# Nanobody against bS20: what the interface rewards

## The covered surface

The nanobody covers a helical face of bS20, a protein of the bacterial small ribosomal subunit. This face mixes aromatic rings and small polar side chains with many lysines and arginines, so a binder here needs nonpolar surface for the rings and acidic groups for the positive charges. Everything below is computed: the structures are models, and the changes in binding are a model's forecasts, not laboratory observations.

Target, bS20: MYLKDEKMANHKQAIKRHKQSVKRRSTNRFFMSTMRTHLKRARHALTGEDKDLANDLVKNAAAYINKVASKGIIHRNKASRLVSRMSKRFNVTFEK

Starting nanobody: EVQLVESGGGLVQAGGSLRLSCVASGISVRTNIMAWYRQPPGNERDWVATIFAEVAKYADSVKGRFTVSRDNAKNTLYLQMNSLEPEDTATYYCWDFDSDIWGQGTLVTVSS

The two are predicted to dock like this:
């Protein structure tokens, strides 16, 4: 009785953890896809001549990256690198 | 305090269209990551669409039929639903990523 109940309880916890892990991976894939779209649009604008558009898209991408990093969807170090690289490219392209 | 209020749900025949509204307060629909989810009767809440800045993404089941948009002056998020099917029957929820606040939901029933 007790051993069977302990095995069932441990099995249920393992199933719960697996379901939570699958849900988190699915959610992260969605946020990562959106992040990649924002990055793609900002990077494309950085190869163009429209400074105002590039500024808007870089700011939007940085805001998105920082929002998802604050929820732990991406690591803060990755978020910092992505934002820093975009800001540097903007400055090289349009400010100096 | 963040508050989201959905409206526009109702009964509609298959093939019809409906526009849902989500009026927000305490946040800006212009600057926030916002989404629509739906919960079919007896089922889990499913992602429908998300919008942030100029980028919107959709679940495969609604692509080409649903469009998310917003009116920044009214601080309102919209979901335009076209070519509705009985499978679209659900309570639709507006959601804000930063606050993790949900609206009360608005029921959409699609009759065959």
């Amino acid at each position: 009785m007790y051993l069977k109940d302990e095995k069932m309880a441990n099995h249920k916890q393992a199933i719960k953890r697996h379901k939570q892990s699958v849900k988190r991976r699915s959610t992260n894939r969605f946020f990562m896809s959106t992040m990649r779209t924002h990055l793609k649009r900002a990077r494309h604008a950085l190869t163009g001549e429209d400074k105002d558009l590039a500024n808007d898209l870089v700011k939007n991408a940085a805001a998105y990256i920082n929002k998802v990093a604050s929820k732990g969807i991406i690591h803060r170090n990755k978020a910092s690198r992505l934002v820093s690289r975009m800001s540097k490219r903007f400055n090289v392209t349009f400010e100096k | 305090e963040v508050q989201l209020v959905e409206s526009g749900g109702g009964l509609v025949q298959a093939g019809g269209s409906l526009r849902l509204s989500c009026v927000a307060s305490g946040i800006s629909v212009r600057t926030n990551i916002m989404a629509w989810y739906r919960q079919p009767p007896g089922n889990e809440r499913d992602w429908v669409a998300t919008i942030f800045a100029e980028v919107a993404k959709y679940a495969d089941s609604v692509k080409g039929r649903f469009t998310v948009s917003r009116d920044n002056a009214k601080n309102t998020l919209y979901l335009q639903m076209n070519s509705l099917e009985p499978e679209d029957t659900a309570t639709y929820y507006c959601w804000d990523f930063d606050s993790d606040i949900w609206g009360q939901g608005t029921l959409v029933t699609v009759s065959s």

Both chains are numbered sequentially, so the nanobody positions do not follow a standard antibody scheme.

In the starting design, CDR2 does most of the work. The binder's F52 lies against the target's H38, N60, A63, Y64 and K67, while V55 sits on T37 and H38. E54 forms a salt bridge with R41, and K57 hydrogen-bonds to T37. The binder's T50 and W47 both meet F30. From CDR3, F97 fills a patch made by F31, K67, V68, K71 and I73, and D98 pairs with K67. I33 of CDR1 rests on Y64 and K67. This design is the first reference.

## The end of CDR3, near K71

The D100E mutant is a much poorer predicted binder than the reference. D100 makes no steady contact with the target, and the model cannot place E100 with confidence. The substitution keeps the negative charge and adds only a little length, so the contacts do not explain the size of the loss. D100 stays.

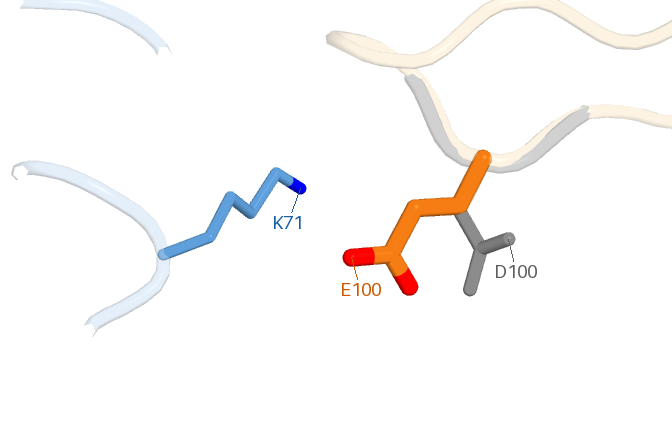
D100E laid onto the reference pose, with the old side chain gray, the new one orange and the target's K71 blue. Throughout, dashed lines are the polar contacts of just the one model drawn; the text counts only contacts that most of the models share.

## CDR2 along T34, T37 and Y64

K57T, in CDR2, is also a much poorer predicted binder. In the reference, K57 packs against the target's T34 and T37 and hydrogen-bonds to T37. No reliable position emerges for T57. Threonine is much shorter than lysine, which probably costs it some of this reach. The reference is unchanged.

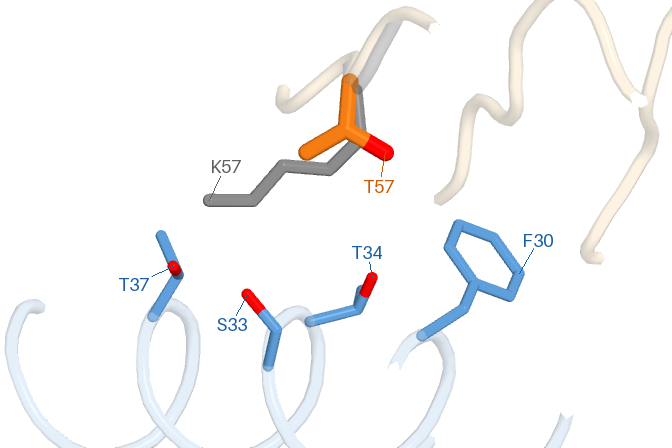
K57T laid onto the reference pose, with the target's F30, S33, T34 and T37.

With T50K, at the start of CDR2, the forecast is again for much poorer binding. T50 sits against the target's F30, and the modelled K50 has no dependable placement there. A likely reason is that a charged side chain suits an aromatic neighbour on an already basic surface badly. T50 is kept.

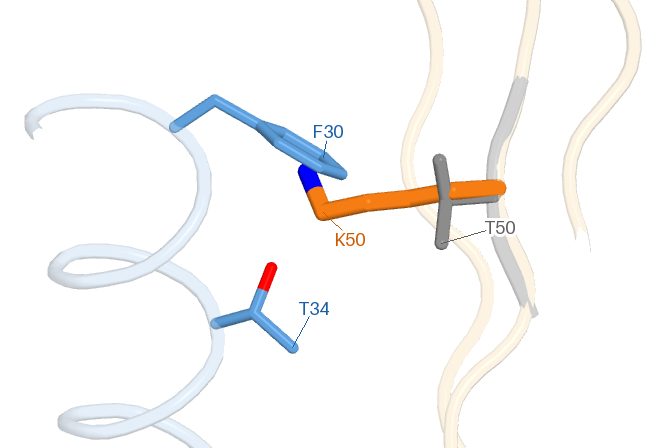
T50K laid onto the reference pose, with the target's F30 and T34.

The double mutant F52W/V55A is a poorer predicted binder, though the drop is less steep than those above. F52 covers H38, N60, A63, Y64 and K67 on the target, and V55 covers T37 and H38; neither replacement is placed confidently. One side chain grows while the other shrinks, which may upset the fit, but the pair cannot show which change matters more. Neither is carried forward.

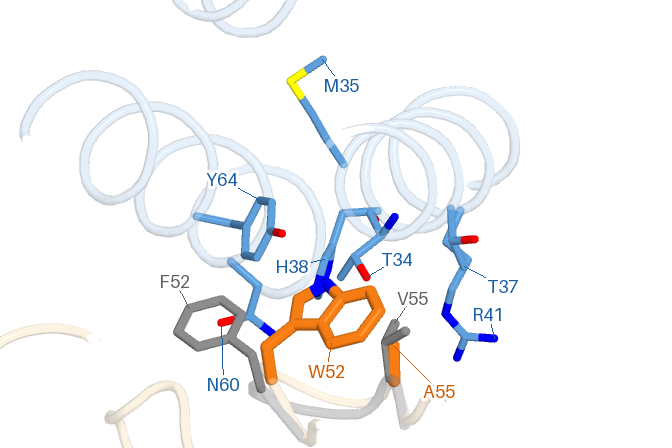
F52W/V55A laid onto the reference pose, with the target's T34, M35, T37, H38, R41, N60 and Y64.

V55I/F97M joins a CDR2 substitution to one in CDR3, and the result is a much poorer predicted binder. V55 touches T37 and H38, while F97 lies across F31, K67, V68, K71 and I73. The model is unsure where I55 and M97 go. Both new side chains are nonpolar, so nonpolar character alone does not seem to be enough, and the loss cannot be divided between them. The reference keeps V55 and F97.

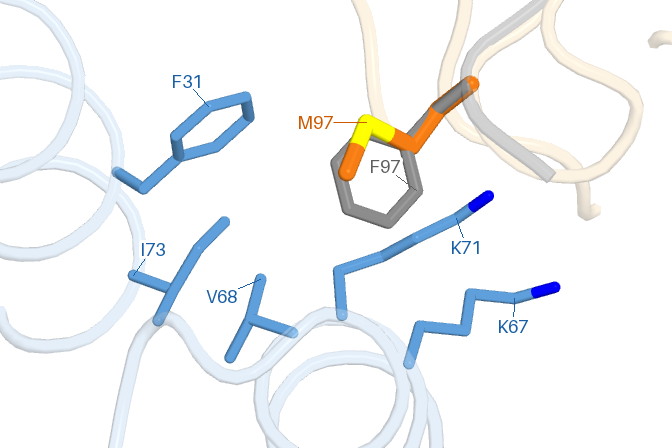
The F97M part of the mutant laid onto the reference pose, with the target's F31, K67, V68, K71 and I73.

## CDR1 and the tip of CDR3

R30S/D100E pairs a CDR1 substitution with the CDR3 one met earlier, and this mutant is a better predicted binder than the reference. R30 has no steady target contact, and neither does S30. E100, however, now forms a salt bridge with the target's K71, where D100 had no partner, and the whole binder shifts on the surface. Opposite charges plausibly help here. D100E alone fares much worse from the same reference, so the gain belongs to the pair, and R30S has not been modelled by itself. Both substitutions enter the reference.

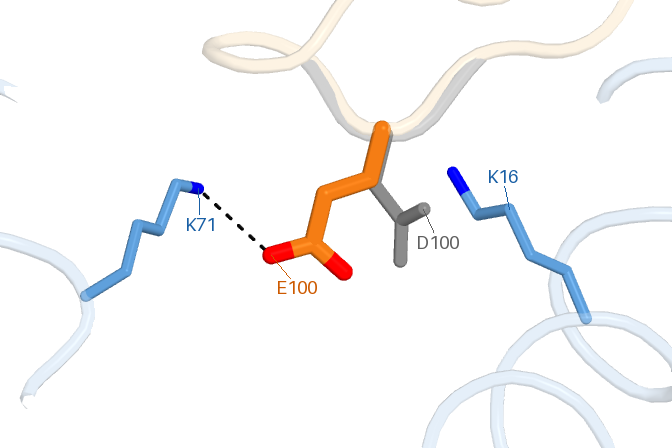
D100E in the new pose, with the old binder laid onto it and the target's K16 and K71.

S99N, next to E100 in CDR3, is a better predicted binder still. Neither S99 nor N99 makes a steady contact with the target. The differences appear in its neighbours: D98 now packs against K67 as well as pairing with it, and E100 packs against K71. The benefit is therefore probably indirect, through the loop. N99 joins the reference.

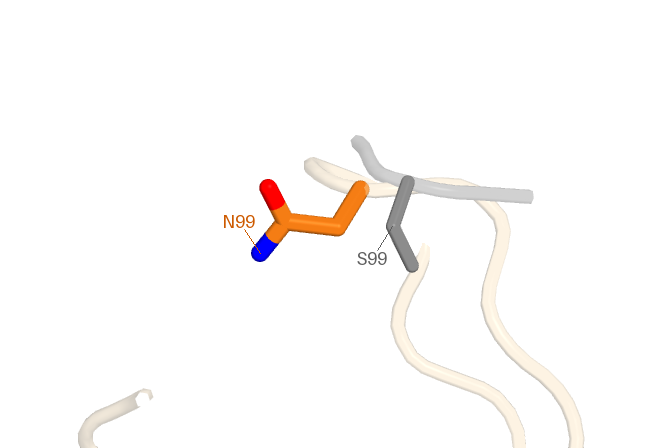
S99N in CDR3, where no target residue is close enough to be drawn.

## CDR2, with its neighbour in CDR1

F52P is a much poorer predicted binder. F52 still lies over H38, N60, A63, Y64 and K67 on the target, and the model finds no trustworthy position for P52. Proline has no aromatic ring and is smaller, so it probably cannot cover the same patch. F52 remains.

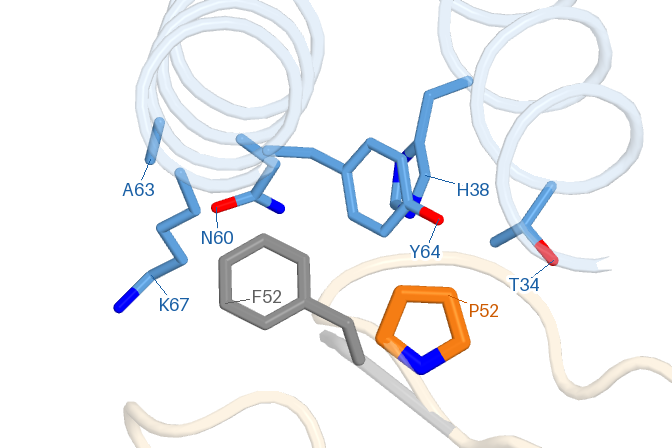
F52P laid onto the reference pose, with the target's T34, H38, N60, A63, Y64 and K67.

I33Y/V55T is forecast to bind much more weakly than the reference. I33 packs on F31, Y64 and K67, and V55 on T37 and H38; the placement of Y33 and T55 is uncertain. Both substitutions bring a hydroxyl group to a nonpolar position, which may be unwelcome, but their effects cannot be separated. The reference stands.

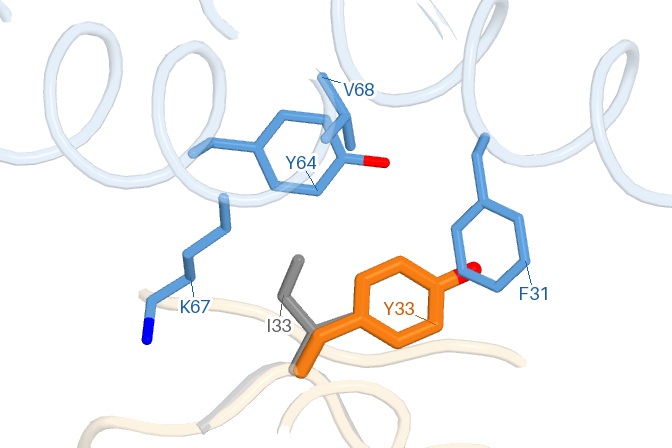
The I33Y part of the mutant laid onto the reference pose, with the target's F31, Y64, K67 and V68.

V55N tests position 55 alone, and it too is a much poorer predicted binder. The valine's contacts with T37 and H38 are not reliably replaced, as N55 has no settled position in the model. Asparagine is similar in size but polar, so the loss suggests that this spot prefers a nonpolar side chain. V55 is retained.

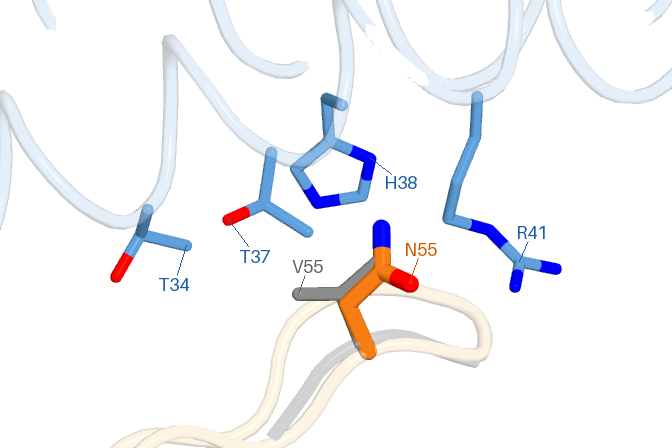
V55N laid onto the reference pose, with the target's T34, T37, H38 and R41.

K57R keeps the positive charge, yet it is a much poorer predicted binder. K57 now packs on the target's S33 and T34 and hydrogen-bonds to T37, whereas R57 cannot be located with confidence. Charge alone evidently does not satisfy the model here; arginine's bulkier end may fit less well. Lysine stays at 57.

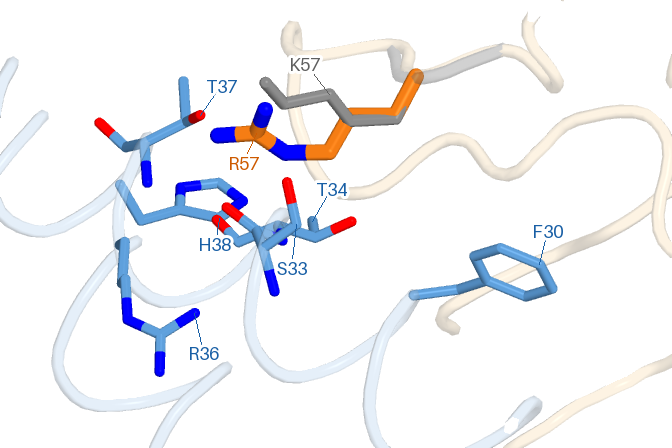
K57R laid onto the reference pose, with the target's F30, S33, T34, R36, T37 and H38.

V55H/F97W changes CDR2 and CDR3 together and gives a much poorer predicted binder. The reference side chains hold T37 and H38 on one side and F31, K67, V68, K71 and I73 on the other, but the model commits to no position for H55 or W97. Both replacements are larger, so crowding is a possible cause, with no way to assign the blame. Neither is kept.

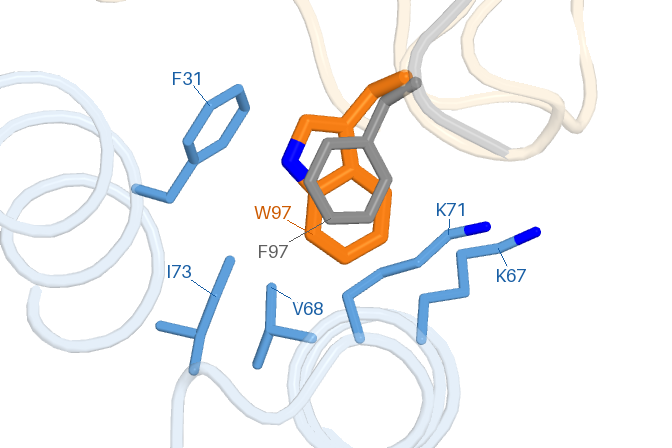
The F97W part of the mutant laid onto the reference pose, with the target's F31, K67, V68, K71 and I73.

A53T is a small substitution in CDR2, but it makes a much poorer predicted binder. A53 packs against the target's N60, and T53 is not placed dependably. Threonine is larger than alanine, so there may be little spare room at this point. A53 is left as it was.

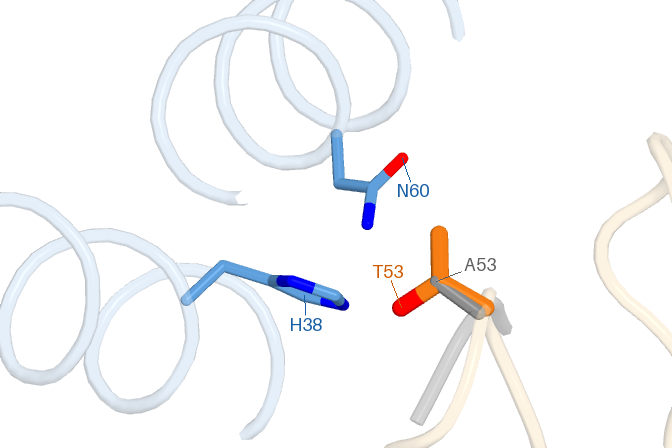
A53T laid onto the reference pose, with the target's H38 and N60.

## CDR3 against F31, K67 and K71

F97L, tested alone, is a much poorer predicted binder. The phenylalanine spans F31, K67, V68, K71 and I73, and L97 has no confident position. Leucine is nonpolar but lacks the ring, which suggests that greasiness without aromatic surface is too little here. F97 stays.

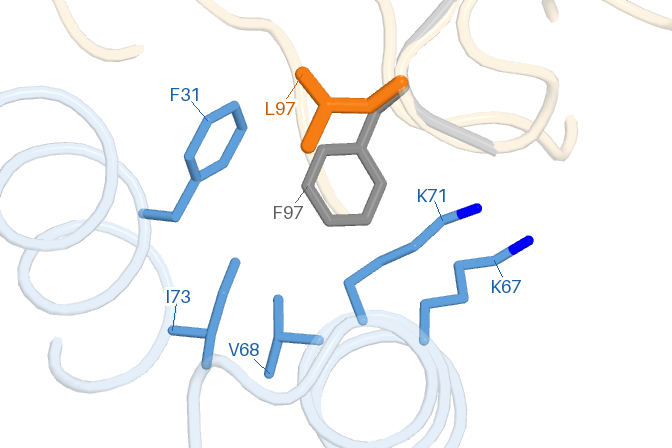
F97L laid onto the reference pose, with the target's F31, K67, V68, K71 and I73.

K57L/D98Q removes a charge from each of two loops and is a much poorer predicted binder. K57 hydrogen-bonds to T37 and packs on S33 and T34. D98 packs on K67 and forms a salt bridge with it, while its backbone hydrogen-bonds to K71. The model offers no firm placement for L57 or Q98. Glutamine is neutral and cannot keep the salt bridge, but how much of the loss that explains is unknown. The reference keeps both residues.

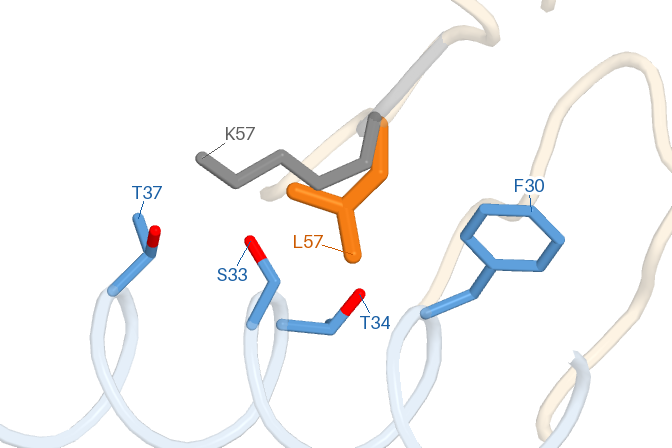
The K57L part of the mutant laid onto the reference pose, with the target's F30, S33, T34 and T37.

I33G/F97Y is likewise a much poorer predicted binder. I33 packs on F31, Y64 and K67, beside the F97 patch, and neither G33 nor Y97 is modelled confidently. Glycine has no side chain to supply the isoleucine's contacts, a probable part of the loss, though the effect of F97Y remains hidden. Neither substitution is adopted.

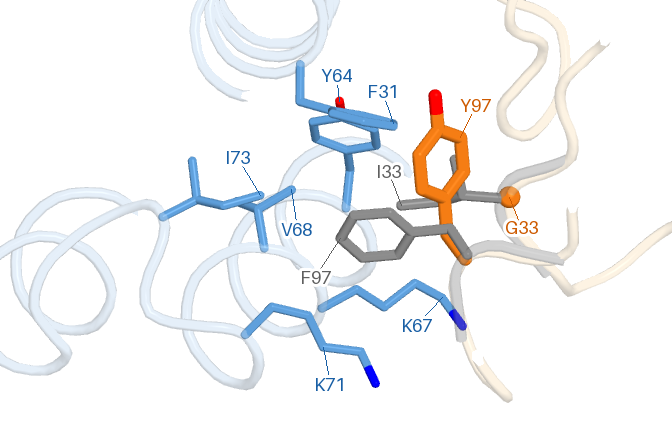
I33G/F97Y laid onto the reference pose, with the target's F31, Y64, K67, V68, K71 and I73.

## CDR2 from R41 back to F31

E54K reverses a charge in CDR2, and the mutant is a much poorer predicted binder. In the current reference, E54 makes only light contact with the target's R41, and K54 has no clear position. Lysine would bring a positive charge towards an arginine, so repulsion is a reasonable inference. E54 is kept.

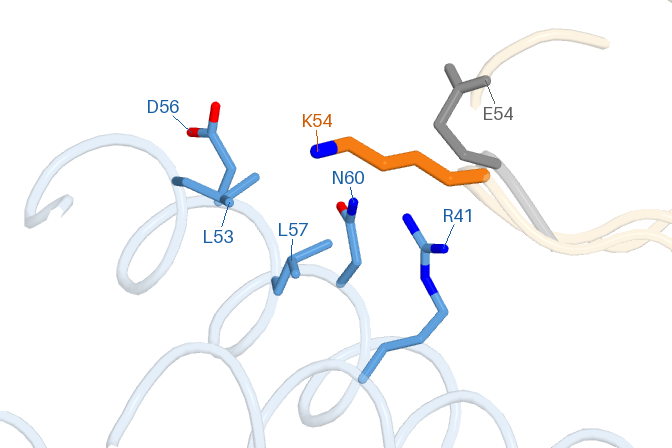
E54K laid onto the reference pose, with the target's R41, L53, D56, L57 and N60.

T50I returns to the start of CDR2 and is a better predicted binder than the reference. T50 packs on the target's F31 in this pose, and I50 packs on the same residue. The contact partner does not change, but isoleucine is larger and fully nonpolar, which probably suits the aromatic ring better. I50 enters the reference.

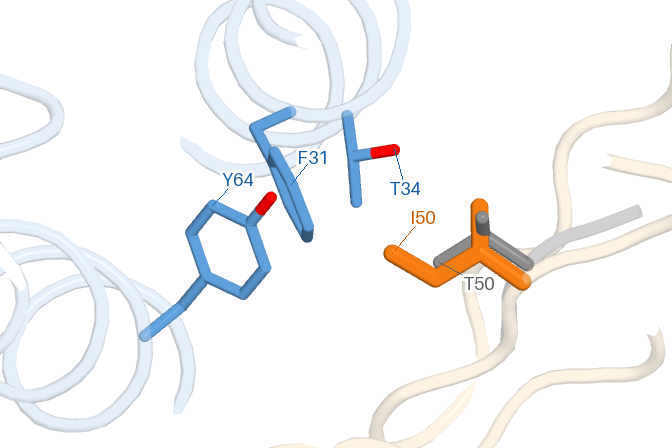
T50I in CDR2, with the target's F31, T34 and Y64.

T31D/F52Y is a much poorer predicted binder. The backbone of T31 hydrogen-bonds to K67; F52 packs on H38, N60, A63, Y64 and K67, and its backbone hydrogen-bonds to H38. Neither D31 nor Y52 is placed with confidence. Tyrosine keeps the ring and aspartate adds a charge that could suit K67, so the contacts do not explain the loss. The reference is unchanged.

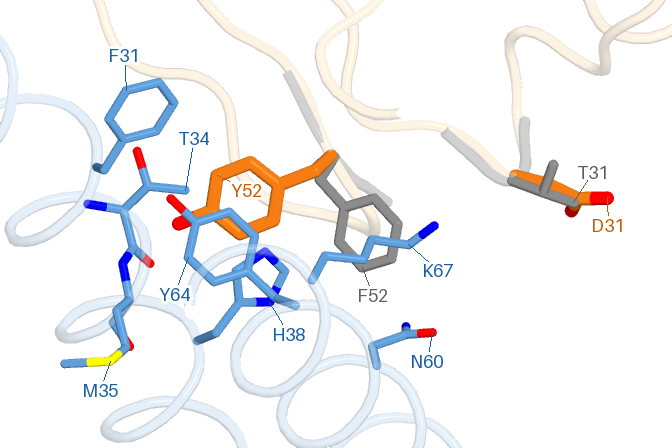
T31D/F52Y laid onto the reference pose, with the target's F31, T34, M35, H38, N60, Y64 and K67.

## The finished interface

The best design carries R30S, T50I, S99N and D100E, and it is a much better predicted binder than the starting nanobody. Its modelled interface is confident. E54 has its salt bridge with R41, D98 pairs with K67 and E100 with K71. Framework E44 also pairs with the target's K23.

Final nanobody: EVQLVESGGGLVQAGGSLRLSCVASGISVSTNIMAWYRQPPGNERDWVAIIFAEVAKYADSVKGRFTVSRDNAKNTLYLQMNSLEPEDTATYYCWDFDNEIWGQGTLVTVSS

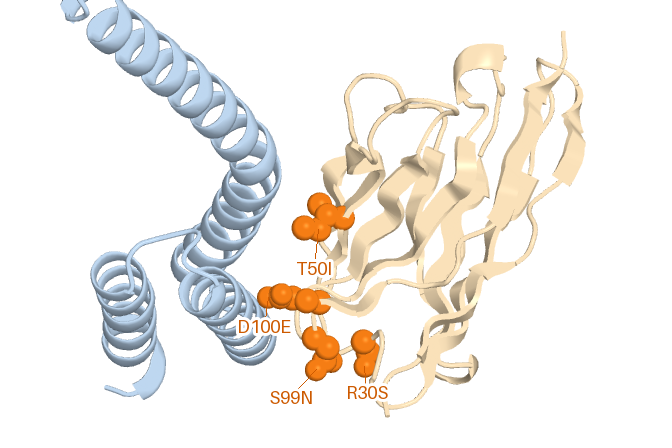
The whole final complex, with the target pale blue, the binder pale orange and the side chains that differ from the start as orange spheres.

## What this target wants from a binder

The predictions favour an aromatic anchor at each end of the site: F52 over H38, Y64 and K67, and F97 over F31, V68 and I73. Proline at 52 and leucine at 97 each fail alone; the other replacements, including aromatic ones, were tried only in pairs, so the case for phenylalanine specifically is weaker.

Between the anchors, the model prefers nonpolar side chains of the right size. Isoleucine at 50 helps against F31 where lysine hurts, and valine at 55 is preferred to asparagine. Alanine at 53 seems to have little room to grow. Isoleucine at 33 looks useful, but it was changed only alongside other residues.

The basic residues call for acidic partners: E54 for R41, D98 for K67 and E100 for K71. Reversing the charge at 54 is predicted to be costly. The evidence for D98 comes from a double mutant, and E100 helps only in the company of R30S. K57 is the exception to the acidic pattern, since it works through T37 and its neighbours, and neither threonine nor arginine replaces it.

What to avoid, then, is added positive charge facing R41 or the phenylalanines, polar groups in the nonpolar contacts, and the assumption that a similar side chain will do. Residues without target contacts also deserve attention, as S99N shows.